# Nanobody mutants against a Spirochaetaceae diamine N-acetyltransferase

Target sequence: MDNHIIELKEIGNENWRDVYKLEVFEEQKEFVADPGYYMCLCSYGSLWHPLAIYRDNAPIGFIMWAIDDEDNSCWLGGFLIDKNFQRKGCGRKALELIMKKLRTEKNPDSFALSYLPSNDASGLYYLLGFRETGEKEDDEIVARLKLKD

Starting nanobody, numbered sequentially along the chain: EVQLVESGGGLVQPGGSLRLSCAASGFPILFGALAWFRQAPGKEREGVSGINIDKGSTYYADSVKGRFTISSDNAKNTVYLQMNSLRPEDTAVYYCARIEYPRTSRLRESDVKYWGKGTLVTVSS

Computed backbone of the complex, before any changes:
């Protein structure tokens, strides 16, 4: 087992600058926006809820979630891990942790996400139990993890 | 306070063009999704076109694809609907709307958080 601890934390006055400084690799920027954009998106609306991902008390990533009340699905978006912490299992652990948290807190019928076909993260989603449904969000493939029915 | 103000409606002949504007205040359009809905006399209000500026994605109802184009100007905090090849069935009150919904592939009234007052478009035949 990895000796490192992954945690999810709210974003606020004491840590937003640390989240702002997170960077993905340059070639990944076509798949995710800057963390500053996502924080503003969450702040100016009521749909998306942001979380910071920490490893051993260091901020390493971002994710946000939203409920689609039509089918009671929980959408995950804006998922990024800082370039210095990628390919170390941190992303997998973070996704497992947020899904465990949200299953308890929101009791959704499924998790959902979308990604461009060229996005390397699709393999990780498949391993976590997400399956492509044939749905599209513009050019992005929708994958879902069904929790009920 | 969020406000959406439509302009650019009017009377136009079939085959003509109009450009609608929706000036938003109270939030930067960069951090939201905006849409046009329309309501023809005696009909329910329907989604026409939408834009999510974050993803750069647009949506068009089948009845307007290829004729209408949605666009934005972030500096003016404004969204536009360019309507070309107008038909009598496009006659309606057009409403600007702010949508809060995690997907971009649909426009539903129940996802609208804020509505504008509407602008009347009449296409005479």

All structures and effects here are computed, not measured, and come from comparing predicted models of the complex.

## The three CDRs

The first mutant combines F27Y in CDR1 with R108T in CDR3. In its parent, the starting nanobody, Phe27 grazes target Tyr44 and Arg108 forms a salt bridge with target Glu70. Predicted stability is essentially unchanged, and the parent is kept. Tyr27 packs against Tyr44 while Thr108 hardly reaches Glu70, so the effects may cancel or both be small.

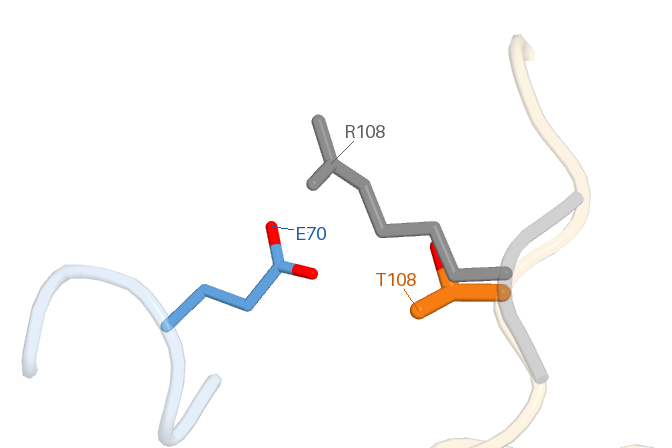
R108T near target Glu70, with the old side chain gray, the new one orange and the target blue. Here and below, any dashes link polar atoms that lie close in one sampled model; the discussion ignores those that don't recur across predictions.

D54Y in CDR2 comes with I99V and S105T in CDR3. Asp54 rests on the target's helical Tyr37, Ile99 has no lasting contact, and Ser105 hydrogen-bonds to target Glu137. The modelled interaction gets stronger, and this mutant becomes the parent. Tyr54 spreads across target Tyr37, Tyr38, Leu41 and Met64, while Val99 stays clear and Thr105 only brushes the target. A ring plausibly suits this nonpolar patch better than a carboxylate, though its contribution is not isolated.

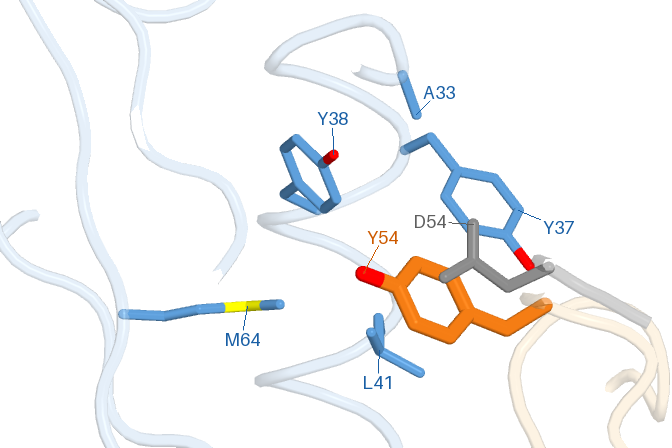
D54Y among target Ala33, Tyr37, Tyr38, Leu41 and Met64.

S57K and P102M replace a serine hydrogen-bonded to target Asp138 and a proline nestled against target Leu47, Trp48, Asp68 and Trp75. The pair is predicted to destabilize the complex and is dropped. Lys57 forms a salt bridge with Asp138, but Met102 finds no steady partner. Proline's compact, rigid ring probably fits this site better than a flexible chain.

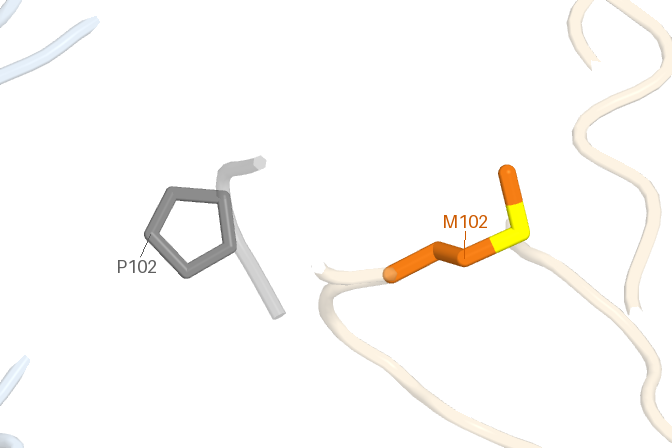
P102M, with the old binder laid onto the new pose and no target residue close enough to draw.

F27Y returns alongside E100L and R108K. Phe27 skims target Tyr44, Arg108 now pairs with target Asp69, and Glu100 hydrogen-bonds to target Ser46 and the backbone of Ser46 and Leu47. The modelled interaction gets much weaker, so the parent stays. Tyr27 packs on Tyr44 and Lys108 pairs with Glu70, but Leu100 merely rests on target Gly45. The likeliest cause is that leucine's side chain cannot accept the loop's hydrogen bonds.

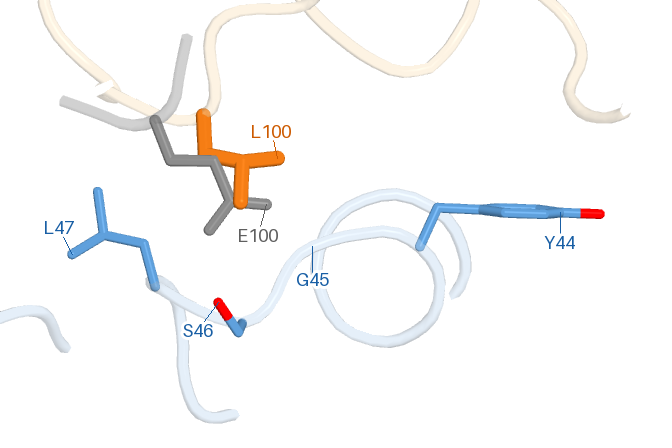
E100L beside target Tyr44, Gly45, Ser46 and Leu47.

E100H, P102R and R103S alter the glutamate at target Ser46, the proline at target Trp75, and an arginine that lies on Trp75 and pairs with target Glu135 and Glu137. This mutant is predicted to destabilize the complex severely and is discarded. No reliable pose emerges, so its contacts are unknown. Removing neighbouring anchors together may leave CDR3 unable to dock.

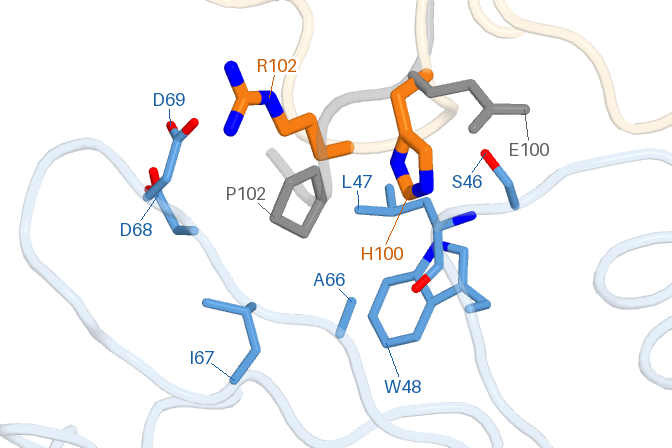
P102R and E100H laid onto the earlier design's pose, near target Ser46, Leu47, Trp48 and Asp68.

In the mutant carrying I53V, Y54A and R98L, the outgoing Ile53 grazes target Tyr37, Tyr54 covers the patch around it, and Arg98 hydrogen-bonds to the backbone of target Tyr44. The modelled interaction is about as strong as before, and the parent remains. Ala54 touches only Tyr37, while Val53 and Leu98 lack steady contacts. The contacts do not explain this tolerance, which cautions against treating Tyr54 as essential.

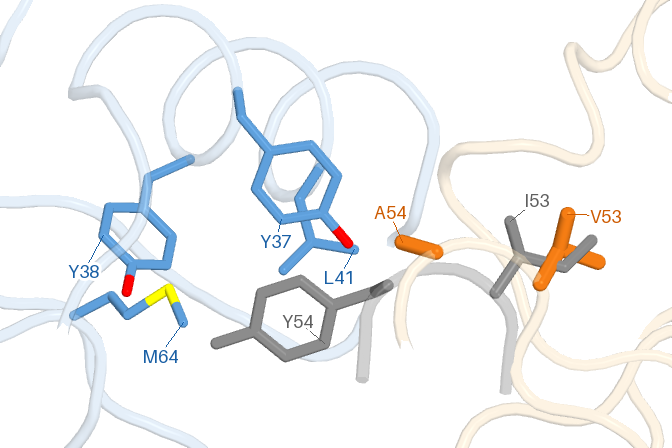
Y54A and I53V near target Tyr37, Tyr38, Leu41 and Met64.

Y101S and K113R, both in CDR3, replace a tyrosine lying against target Asp68 and a lysine just reaching target Ser46. Together they are predicted to stabilize the complex, and both carry forward. Ser101 and Arg113 only brush target Leu47 and Ser46, respectively, while Arg108 regains its bridge to Glu70. Less bulk at 101 may let CDR3 settle against the acidic loop.

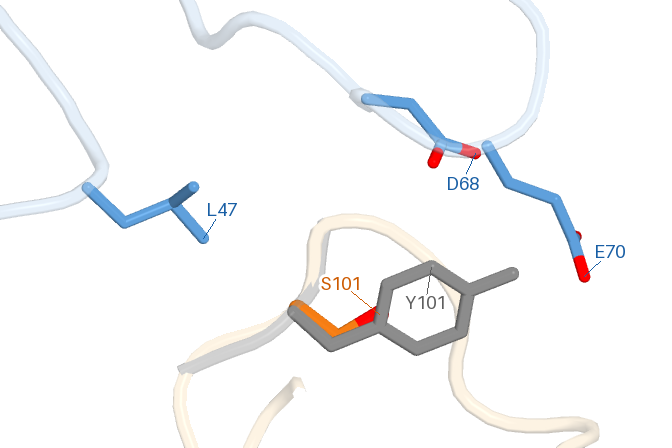
Y101S near target Leu47, Asp68 and Glu70.

## CDR1 and the Tyr37–Tyr44 helix

L30A and G32N change a leucine that packs on target Tyr37, also bonding to it through its backbone, and a glycine barely reaching target Leu41. A much weaker modelled interaction results, and neither is retained. Ala30 keeps the hydrogen bond without the packing, and Asn32 grazes target Tyr44. These modest differences hardly explain the drop; CDR1 may need a backbone shape that glycine permits.

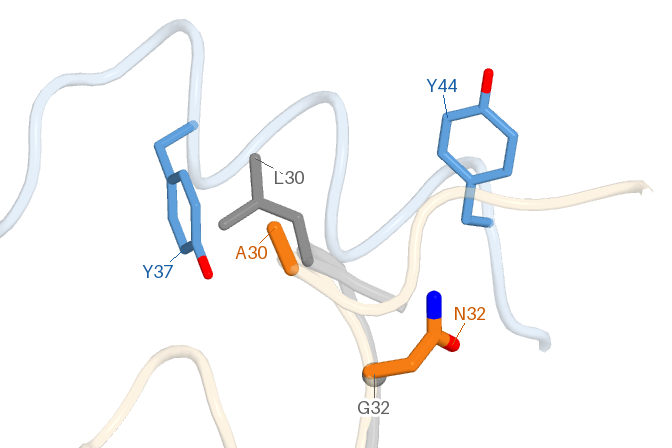
L30A and G32N beside target Tyr37 and Tyr44.

F31I is paired with R98N. Phe31 lies across target Tyr37, Cys40, Leu41 and Tyr44, and Arg98 bonds to the Tyr44 backbone. The mutations are predicted to destabilize the complex and are set aside. Ile31 misses Tyr44, and Asn98 has no steady contact. Since R98L was tolerated in another mutant, the β-branched isoleucine is the likelier misfit.

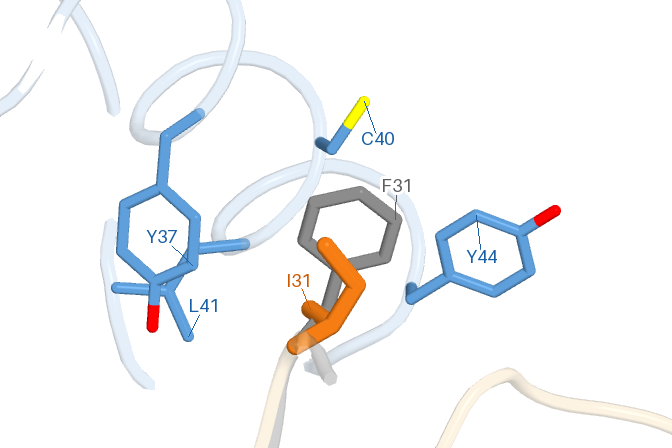
F31I against target Tyr37, Cys40, Leu41 and Tyr44.

F31W and R103S replace that same phenylalanine and the arginine spanning target Trp75, Glu135 and Glu137. Here the modelled interaction gets far weaker, leaving the parent in place. Trp31 loses target Leu41, while Ser103 hydrogen-bonds to Glu137 but gives up the salt bridges and Trp75. The indole may be too bulky, the serine too small and polar, or both.

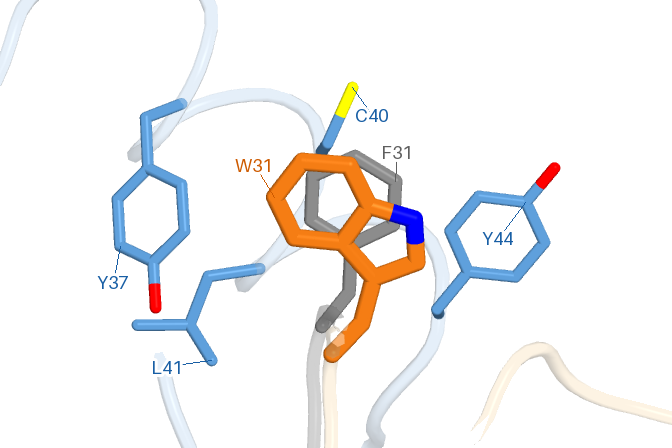
F31W against target Tyr37, Cys40, Leu41 and Tyr44.

F31Y, A33N and R103V revisit the helix-facing phenylalanine and the bridging arginine, and also change nanobody Ala33, which has no steady contact. Predicted stability holds level, and the parent is kept. Tyr31 preserves phenylalanine's helix contacts, Asn33 stays clear, and Val103 packs on target Trp75. Nonpolar contact at 103 may therefore matter more than the salt bridges.

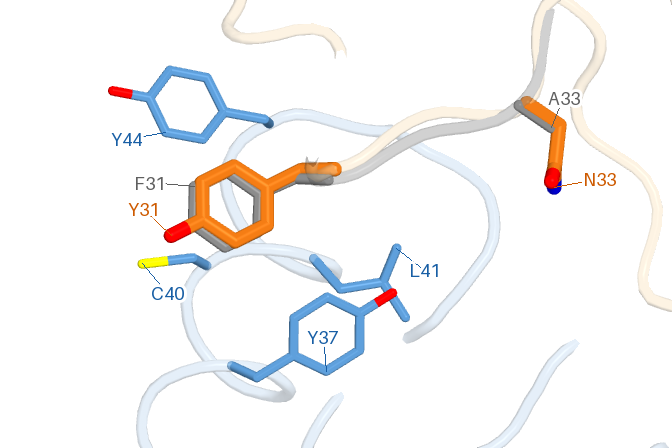
F31Y and A33N, with target Tyr37, Cys40, Leu41 and Tyr44.

F31Y and R103V next accompany L34M, at another nanobody position without lasting target contact. The modelled interaction neither strengthens nor weakens appreciably, so the parent stands. Tyr31 misses target Leu41 this time, Met34 touches nothing steadily, and Val103 still meets target Trp75. The repeat suggests that the shared mutations are tolerated together.

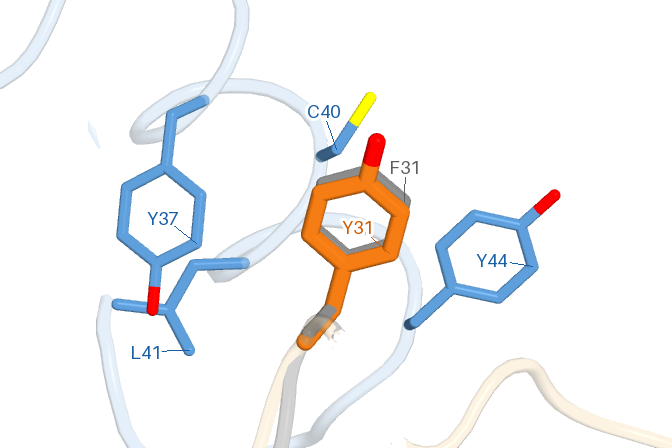
F31Y against target Tyr37, Cys40, Leu41 and Tyr44.

## The acidic loops and the helix

T104A and R106K alter a CDR3 threonine hydrogen-bonded to target Glu137 and Asp138, and an arginine bridging target Asp68 and Glu70. The modelled interaction gets weaker, and both are dropped. Ala104 retains just a backbone bond to Glu137, and Lys106 has no steady partner. Arginine's broad guanidinium may span the carboxylates better than lysine's amine, although T104A could contribute.

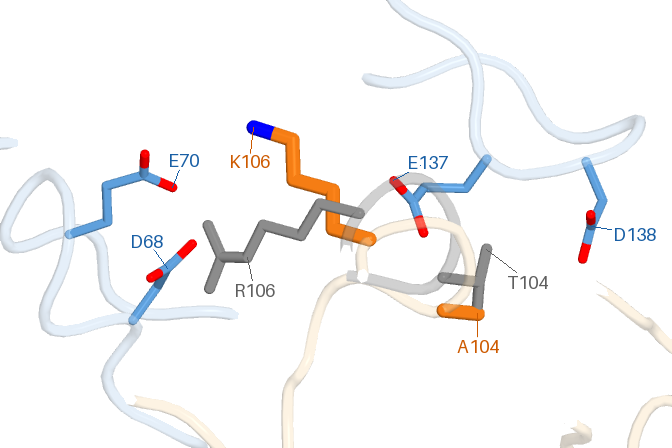
T104A and R106K near target Asp68, Glu70, Glu137 and Asp138.

F31I, Y54F and P102S change the two aromatics lying on target Tyr37 and Leu41, plus the proline by the target's tryptophans. The combination is predicted to destabilize the complex and is not adopted. Ile31 keeps the helix contacts, and Phe54 trades Leu41 for target Ala33. Ser102 bonds to target Asp68 and touches Trp75 but loses Leu47 and Trp48, probably a poor exchange of packing for polarity.

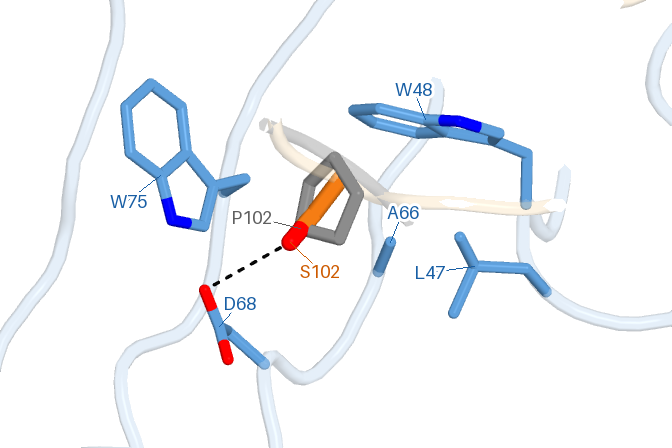
P102S among target Leu47, Trp48, Ala66, Asp68 and Trp75.

L30I and T104P replace the leucine on target Tyr37 and the threonine bonded to target Glu137 and Asp138. The modelled interaction gets stronger, making this mutant the new parent. Ile30 keeps only the backbone bond and Pro104 scarcely meets Glu137, but nanobody Lys55 gains salt bridges to target Asp138 and Asp139. Proline may stiffen CDR3 in a favorable shape, though neither mutation is tested alone.

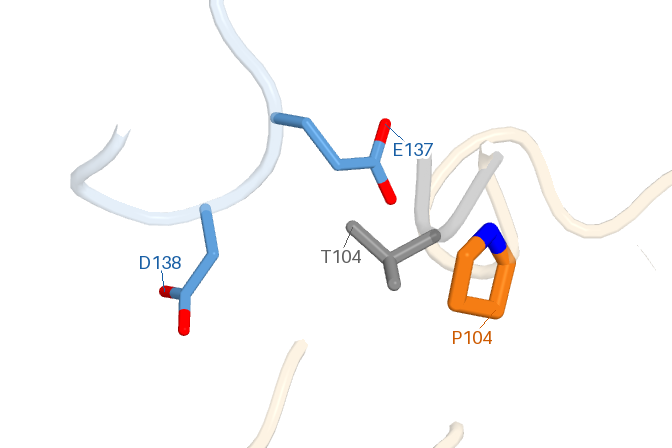
T104P beside target Glu137 and Asp138.

Y54F, S101D and R108Y act on a tyrosine touching target Ala33 and Tyr37, a serine grazing target Leu47, and an arginine paired with target Asp69. They are predicted to destabilize the complex sharply, and the parent stays. Phe54 adds target Tyr38, but Asp101 sits near target Asp68, Tyr108 packs on Glu70 without a salt bridge, and Lys55 loses its bridges. Making CDR3 more negative likely brings repulsion from this acidic surface.

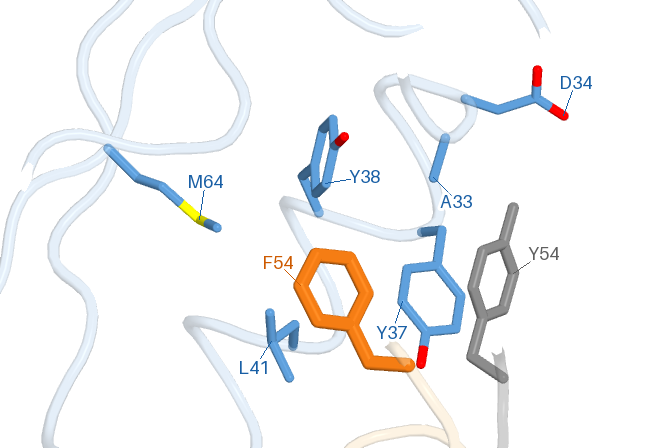
Y54F near target Ala33, Asp34, Tyr37, Tyr38, Leu41 and Met64.

F31L and R108K replace the phenylalanine across the target helix and the arginine at target Asp69. No clear change in stability is predicted, and neither carries forward. Leu31 meets the same helix residues and Lys108 pairs with target Glu70. Preserving nonpolar packing and positive charge appears sufficient, even though Lys55 loses its bridges.

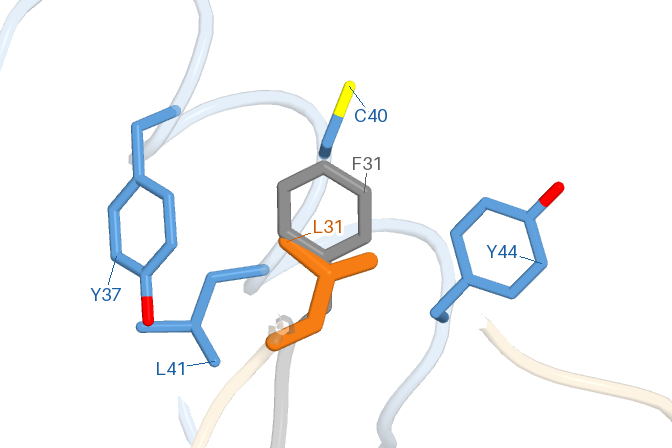
F31L against target Tyr37, Cys40, Leu41 and Tyr44.

G32R and R108G change the glycine near target Leu41 and the arginine at target Asp69 and Glu70. The modelled interaction gets much weaker, and the mutant is discarded. Arg32 packs on target Tyr44 and bonds to its backbone, while Arg98 loses its own bond there and Gly108 has no steady contact. A side chain at 32 may disturb CDR1, as suspected for G32N, with the lost charge possibly adding to the cost.

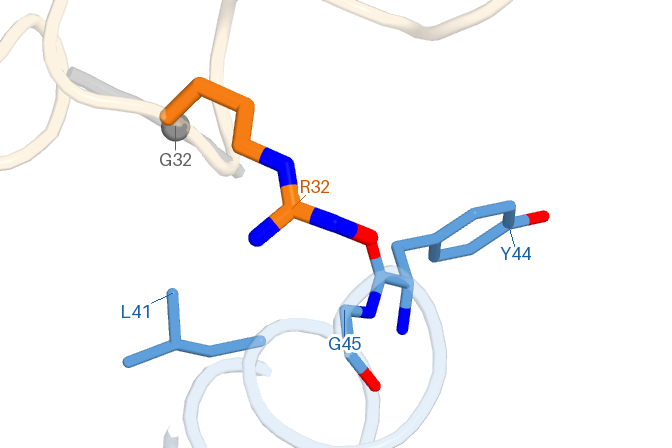
G32R beside target Leu41, Tyr44 and Gly45.

## The complete interface

The best design carries L30I, D54Y, I99V, Y101S, T104P, S105T and K113R. Its modelled interaction is far stronger than the starting nanobody's, and its interface is predicted with confidence.

Final nanobody: EVQLVESGGGLVQPGGSLRLSCAASGFPIIFGALAWFRQAPGKEREGVSGINIYKGSTYYADSVKGRFTISSDNAKNTVYLQMNSLRPEDTAVYYCARVESPRPTRLRESDVRYWGKGTLVTVSS

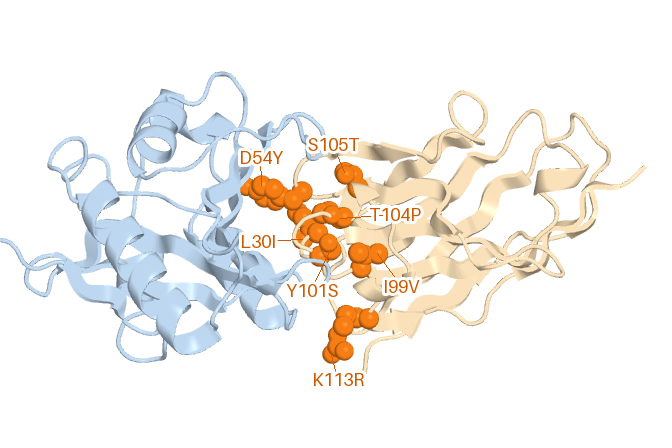
The final complex, with the target pale blue, the nanobody pale orange and side chains that differ from the start as orange spheres.

At the target's Tyr37–Tyr44 helix, the predictions favor Phe, Tyr or Leu at nanobody position 31 and glycine at 32; tyrosine suits 54 but seems dispensable. In CDR3, they favor Glu100 for hydrogen bonds to the target's Ser46 loop, a small neutral residue at 101, Pro102 against target Leu47, Trp48 and Trp75, and Arg or Val at 103 to cover Trp75. Proline also suits 104. The target's acidic loops favor positive partners: Arg106, Arg or Lys at 108, and possibly Lys55.

The predictions disfavor Ile or Trp at 31, side chains at 32, replacement of Glu100 or Pro102, serine at 103, and added negative charge near target Asp68. Because every mutant combines mutations, these preferences remain inferences.